User: Integration host factor subunit beta, a bacterial protein, offers a binder greasy side chains bordered by lysines and arginines. How does a minibinder cover the hydrocarbon while accommodating the charges?

Target: MNRSELIEHLAAKKDISNKRAEEIVNIIFNSMADAMVGGERIEIRGLGSFVIKEYDTYTGRNPKTGEPITVRPKKLPFFKVGKELKEMVIG

Starting binder: ESAFERLLRSLLRPDRRALREVARILREEGESREEAEDSAVEVFLEAAAAFREWMRNHPARLFQ

Predicted structure:
């Protein structure tokens, strides 16, 4: 189950909007990032992101309505390990 | 116990601050205090399990 599927699952299960479900998922994923460093000060900035590896993002428009929409050509939820975390994990 | 095993186990432990914030959102959506607190724990565990499964399926990306 990926991040998008988890968001949709939560929204359906609790009968809340996808936006609110995404807020909840973001809170939890940030907590897990903090937990992974074990309370020590390790550069989480070098850890990468639990959210998304970002590809080119651009704003398109709905051709029918003209409303701006954000289009992401490819968006994958994953965790990219930074240098400091590699050293901690490998030992 | 290796650092990798500690990392995986830490993904299963609820964080009190995160649980309170999730419960607050659920109360804003209409749940009672007790329901929101129980739901926050449940949602946290589901998200942690999904994330742990993702990490197992992508080990090469974790250690490049």
């Amino acid at each position: 189950m990926n991040r998008s599927e988890l968001i949709e699952h939560l929204a359906a299960k609790k009968d809340i909007s996808n936006k609110r479900a995404e807020e909840i998922v973001n809170i939890i994923f940030n907590s897990m990032a903090d937990a992974m460093v074990g309370g020590e000060r390790i550069e989480i900035r070098g850890l990468g992101s639990f959210v998304i590896k970002e590809y080119d993002t651009y704003t398109g428009r709905n051709p029918k309505t003209g409303e701006p929409i954000t289009v992401r050509p490819k968006k994958l939820p994953f965790f990219k390990v930074g240098k400091e975390l590699k050293e901690m994990v490998i030992g | 116990e290796s650092a990798f095993e500690r990392l995986l186990r830490s993904l299963l432990r609820p964080d009190r601050r995160a649980l309170r914030e999730v419960a607050r959102i659920l109360r804003e959506e209409g749940e009672s205090r007790e329901e929101a607190e129980d739901s926050a724990v449940e949602v946290f565990l589901e998200a942690a399990a999904a994330f742990r499964e993702w990490m197992r399926n992508h080990p090469a990306r974790l250690f490049q």

Advisor: It begins with nonpolar residues from helices 2 and 3 on the greasy surface and glutamates beside the positive charges. Every structure and outcome here is computed rather than measured. Each trial is compared with the reference, the best design so far.

User: Is binding preserved in the p.Leu62Ile variant?

Advisor: Yes, predicted binding is essentially preserved. Binder Leu62, in helix 4, has no stable contact, and isoleucine only grazes target Pro77. The pose shifts, but the reference stays.

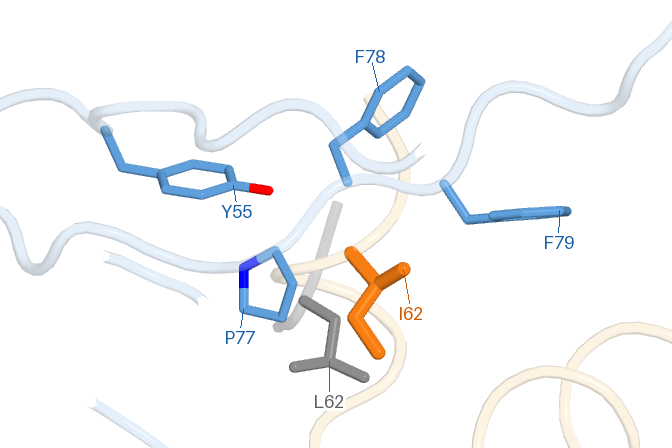
p.Leu62Ile near target Pro77 and Phe79, with the old binder laid onto the new pose, the old side chain gray, the new orange and target residues blue. Only one of the repeated predictions is pictured each time, with dashes for its possible hydrogen bonds; the text follows the consensus of the predictions, so the two can differ.

User: Does p.Arg52Gly weaken or strengthen the grip?

Advisor: It strengthens the predicted grip and becomes the reference. Binder Arg52, in helix 3, has no lasting contact, and glycine merely brushes target Phe50. The pose shifts, and binder Pro14 and Asp15 gain backbone hydrogen bonds to target Ser31, so the benefit may come from repositioning.

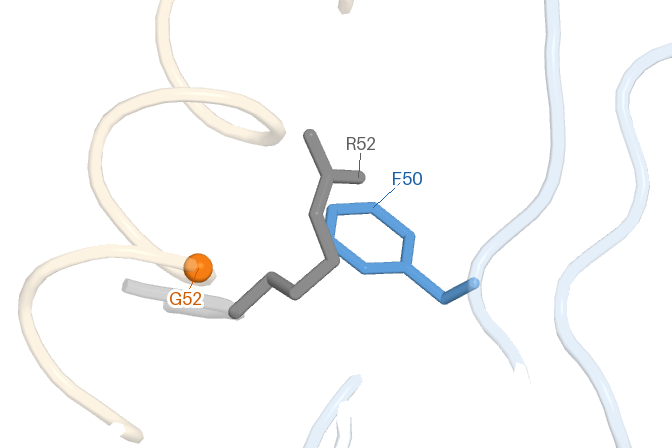
p.Arg52Gly near target Phe50, with the old binder laid onto the new pose.

User: Would p.Asp15Pro + p.Ala50Val be worth keeping?

Advisor: Yes, predicted binding improves, and both are carried forward. Proline at binder position 15, in helix 2, gives up aspartate's hydrogen bonds to target Ser31. In helix 3, valine trades alanine's contact with target Phe29 for Asn2 and Leu6, while binder Glu31 gains a salt bridge to target Lys14. These gains may outweigh the lost bonds, but neither substitution is tested alone.

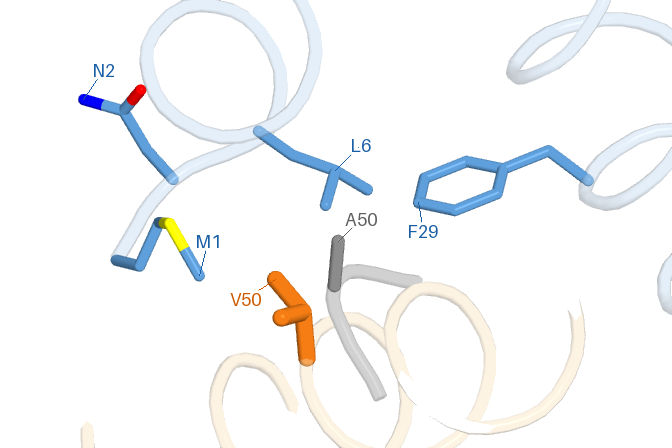
p.Ala50Val among target Met1, Asn2, Leu6 and Phe29.

User: Would you expect p.Met55Ala to loosen the hold?

Advisor: No, the modelled hold is about the same. Binder Met55, in helix 3, has no steady partner; alanine rests against target Pro77, apparently too little to matter. The reference stands.

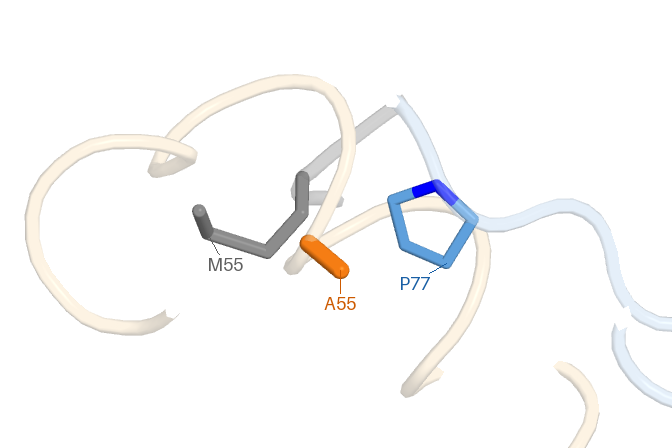
p.Met55Ala near target Pro77, with the old binder laid onto the new pose.

User: True or false: p.Leu12Pro + p.Trp54Leu + p.Met55Ala changes binding very little.

Advisor: False; predicted binding improves, giving a new reference. In the binder's loop, Pro12 keeps leucine's contact with target Ile42 and adds Glu40. In helix 3, Leu54 packs against target Phe29, where tryptophan had no stable contact, and Ala55 skims target Pro77 and Phe79. Since p.Met55Ala alone changes little, the gain probably needs at least one of its companions.

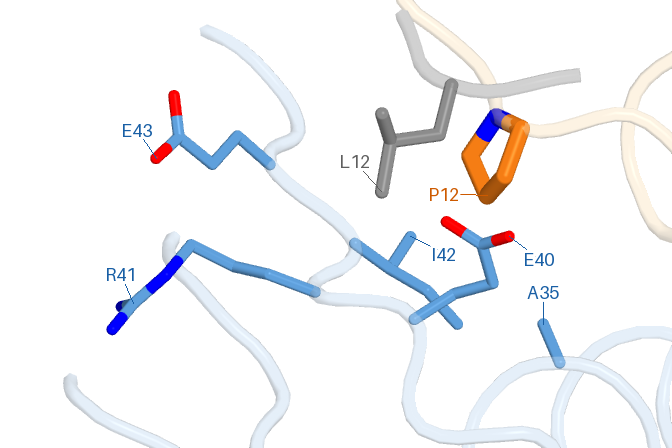
p.Leu12Pro beside target Glu40, Arg41 and Ile42.

User: Does binding survive p.Pro12Asn + p.Glu28Gln + p.Glu29Asp?

Advisor: It is predicted to weaken, so the reference stays. Binder Asn12 swaps packing on target Glu40 and Ile42 for a hydrogen bond to the Arg41 backbone. In helix 2, neutral Gln28 loses the salt bridge to target Arg20; the shorter Asp29 keeps its own bridge but no longer reaches target Ile16. Any of these losses could contribute.

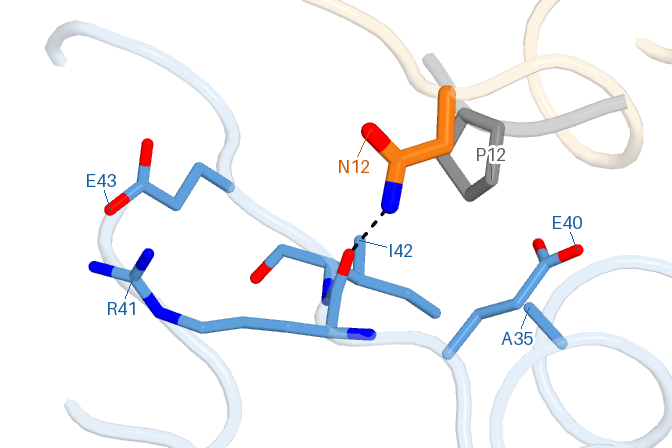
p.Pro12Asn beside target Glu40, Arg41 and Ile42.

User: Is the grip weaker or stronger with p.Glu31Met?

Advisor: Neither, in the prediction, and the reference is unchanged. This binder loop residue exchanges a salt bridge with target Lys14 for packing against it. Lysine offers a hydrocarbon stem as well as a charge, which may explain why either partner serves.

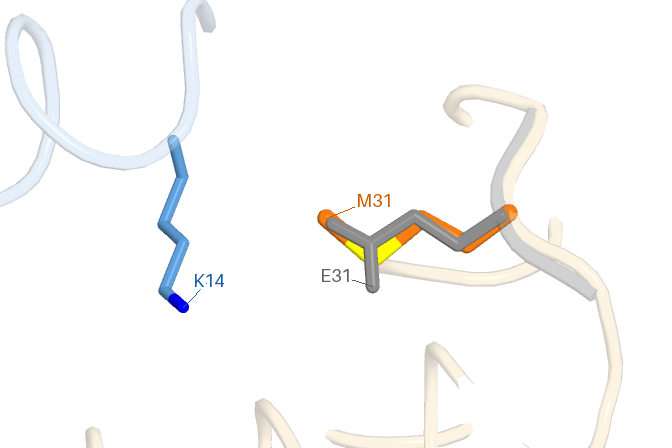
p.Glu31Met next to target Lys14.

User: Is p.Ala60Val worth adopting?

Advisor: Not especially; computed binding barely changes. Neither side chain at this helix 4 position engages the target, and alanine stays.

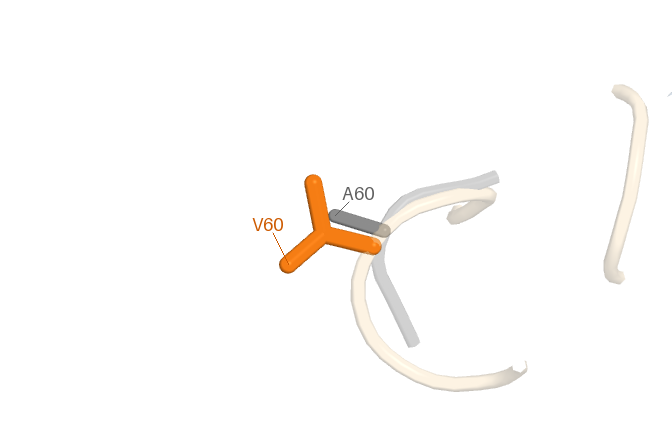
p.Ala60Val, with no target residue close enough to draw.

User: Would p.Leu11Ala + p.Phe51Met + p.Arg56Met loosen the hold?

Advisor: Yes, the predicted hold loosens, and the set is dropped. Binder Phe51, in helix 3, spans target Phe29, Met32, Ala33, Met36 and Phe50; methionine misses Ala33 and Phe50. Binder Met56 loses arginine's packing on target Phe79, and loop residue Ala11 loses leucine's faint touch on target Ile44. Binder Arg9 also approaches target Arg45, a like charge. Thinner packing is a plausible cause, though no substitution is isolated.

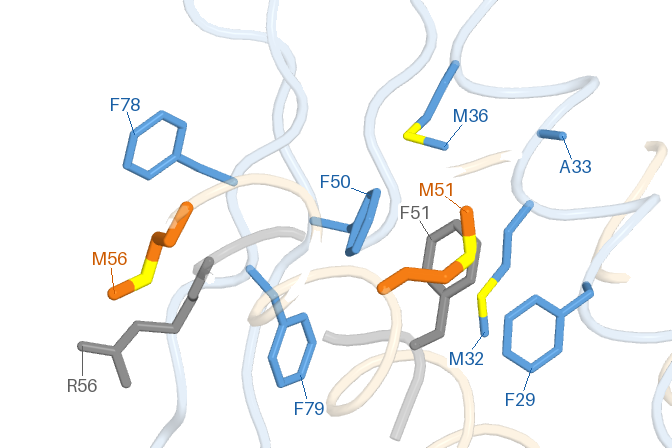
p.Phe51Met + p.Arg56Met near target Phe29, Met32, Met36, Phe50 and Phe79.

User: True or false: p.Pro14Arg makes little difference.

Advisor: True, as modelled. At this helix 2 position, arginine lies against target Ser31, Asp34 and Ala35 just as proline does, with no salt bridge to the aspartate. Proline remains.

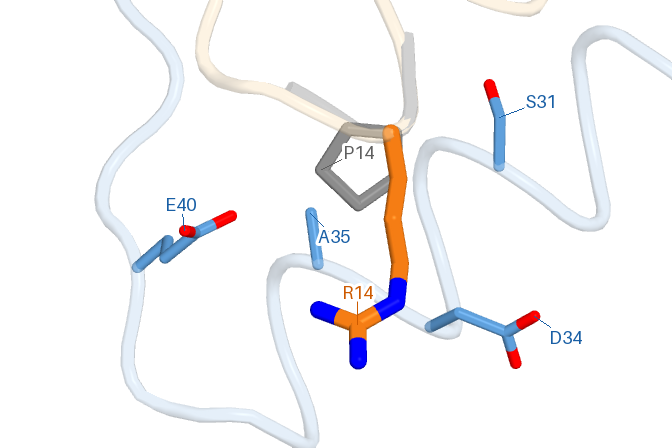
p.Pro14Arg by target Ser31, Asp34 and Ala35.

User: Is binding preserved with p.Val50Thr?

Advisor: Yes, essentially, in the prediction. Threonine shares valine's branched shape and keeps the packing it now has on target Leu6 and Phe29, so a hydroxyl seems tolerated. The reference keeps valine.

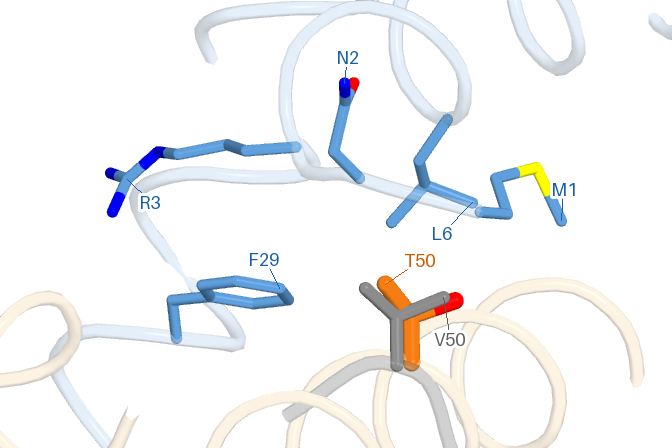
p.Val50Thr near target Leu6 and Phe29.

User: Does p.Ala49Lys weaken or strengthen the grip?

Advisor: Neither; the computed grip is much the same. From binder helix 3, lysine packs against target Leu47, which alanine only grazes, but the extra reach earns no place in the reference.

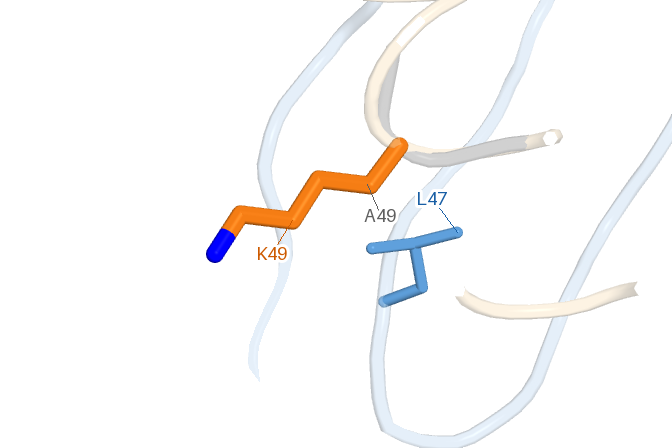
p.Ala49Lys beside target Leu47.

User: Would p.Val43Ile + p.Ala49Arg be worth keeping?

Advisor: Not especially; predicted binding hardly moves. In helix 3, Ile43 keeps valine's contact with target Leu10 and adds Lys14, while Arg49 leans on target Leu47. Binder Glu42 stops packing against target Lys13, so gains and losses may cancel. The reference stands.

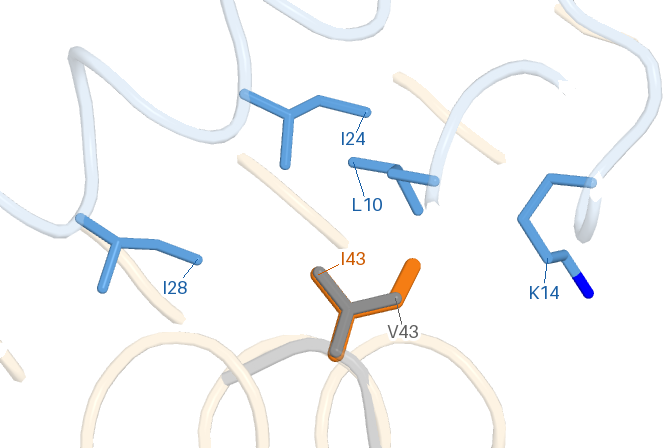
p.Val43Ile among target Leu10, Lys14, Ile24 and Ile28.

User: Would you expect p.Phe63Leu to loosen the hold?

Advisor: No, it tightens the predicted hold and becomes the reference. At this helix 4 position, both side chains contact target Ala33, Val37, Ile52 and Pro77, and binder Pro14 loses its contact with target Asp34. Leucine may fit the nonpolar patch more comfortably than a flat ring, but the contacts do not explain the gain.

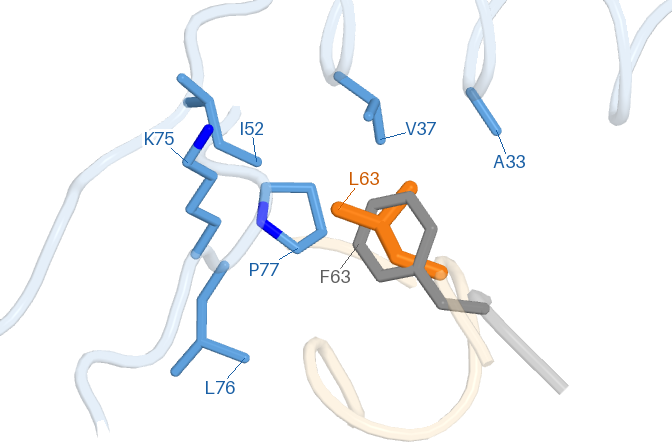
p.Phe63Leu among target Ala33, Val37, Ile52 and Pro77.

User: True or false: on this reference, p.Pro14Arg changes binding very little.

Advisor: True, by prediction. Arginine keeps proline's contact with target Ser31 and trades Ala35 for Asp34. Proline stays.

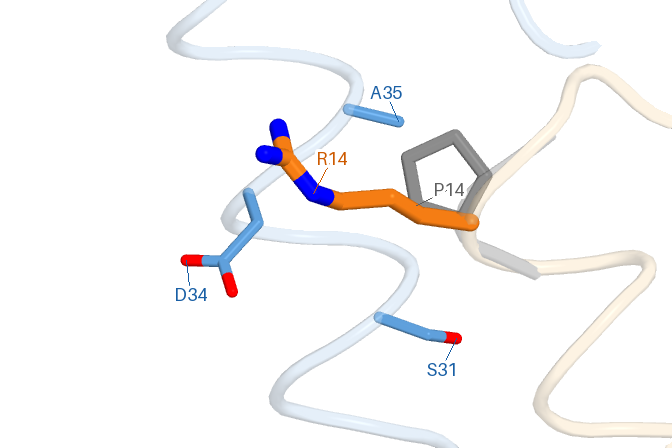
p.Pro14Arg near target Ser31, Asp34 and Ala35.

User: Is binding preserved with p.Pro14His?

Advisor: No, predicted binding falls, and the reference stands. Histidine makes the same local trade as arginine, so that alone cannot explain the drop. Farther away, binder Arg56 loses target Val81, and binder Leu63 loses target Ala33 and Val37, suggesting that histidine disturbs how the whole binder sits.

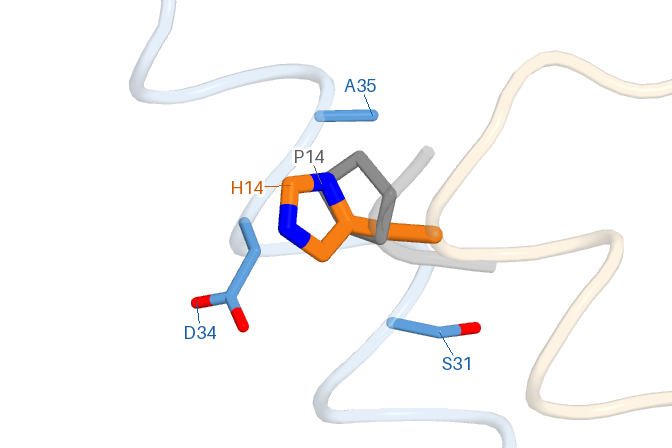
p.Pro14His near target Ser31, Asp34 and Ala35.

User: Which design is best overall?

Advisor: The one carrying p.Leu12Pro + p.Asp15Pro + p.Ala50Val + p.Arg52Gly + p.Trp54Leu + p.Met55Ala + p.Phe63Leu. It is predicted to bind far better than the start, with a confidently modelled interface.

Final binder: ESAFERLLRSLPRPPRRALREVARILREEGESREEAEDSAVEVFLEAAAVFGELARNHPARLLQ

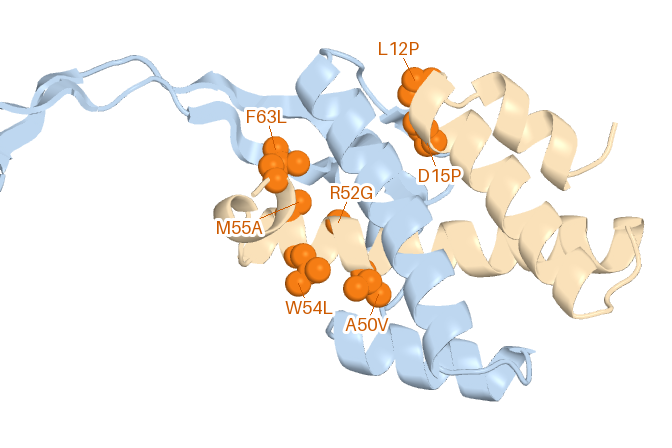
The final complex, with the target pale blue, the binder pale orange and side chains that differ from the start as orange spheres.

User: What does this target want from a binder?

Advisor: The predictions favor a broad nonpolar face. Binder Val22, Ile25, Val43, Phe44 and Ala47 cover target Leu10, Ile24 and Ile28. Binder Phe51 spreads its ring over the patch around target Phe29 and Met32, with Val50 and Leu54 alongside. Leucine is preferred to phenylalanine at binder position 63, against target Val37 and Ile52. Binder prolines 12, 14 and 15 lie along target Ser31, Ala35 and Ile42, and glycine beats arginine at binder position 52.

At the rim, the favored design pairs binder Glu28 and Glu29 with target Arg20, and binder Glu42 and Glu46 with target Lys13, although the charge at binder position 31 appears dispensable.

Extra bulk at binder positions 49 and 60 brings no predicted benefit. The predictions argue against histidine at binder position 14 and, less specifically, against combined substitutions that sacrifice loop packing and an Arg20 salt bridge, or that thin the packing made by binder Phe51 and Arg56.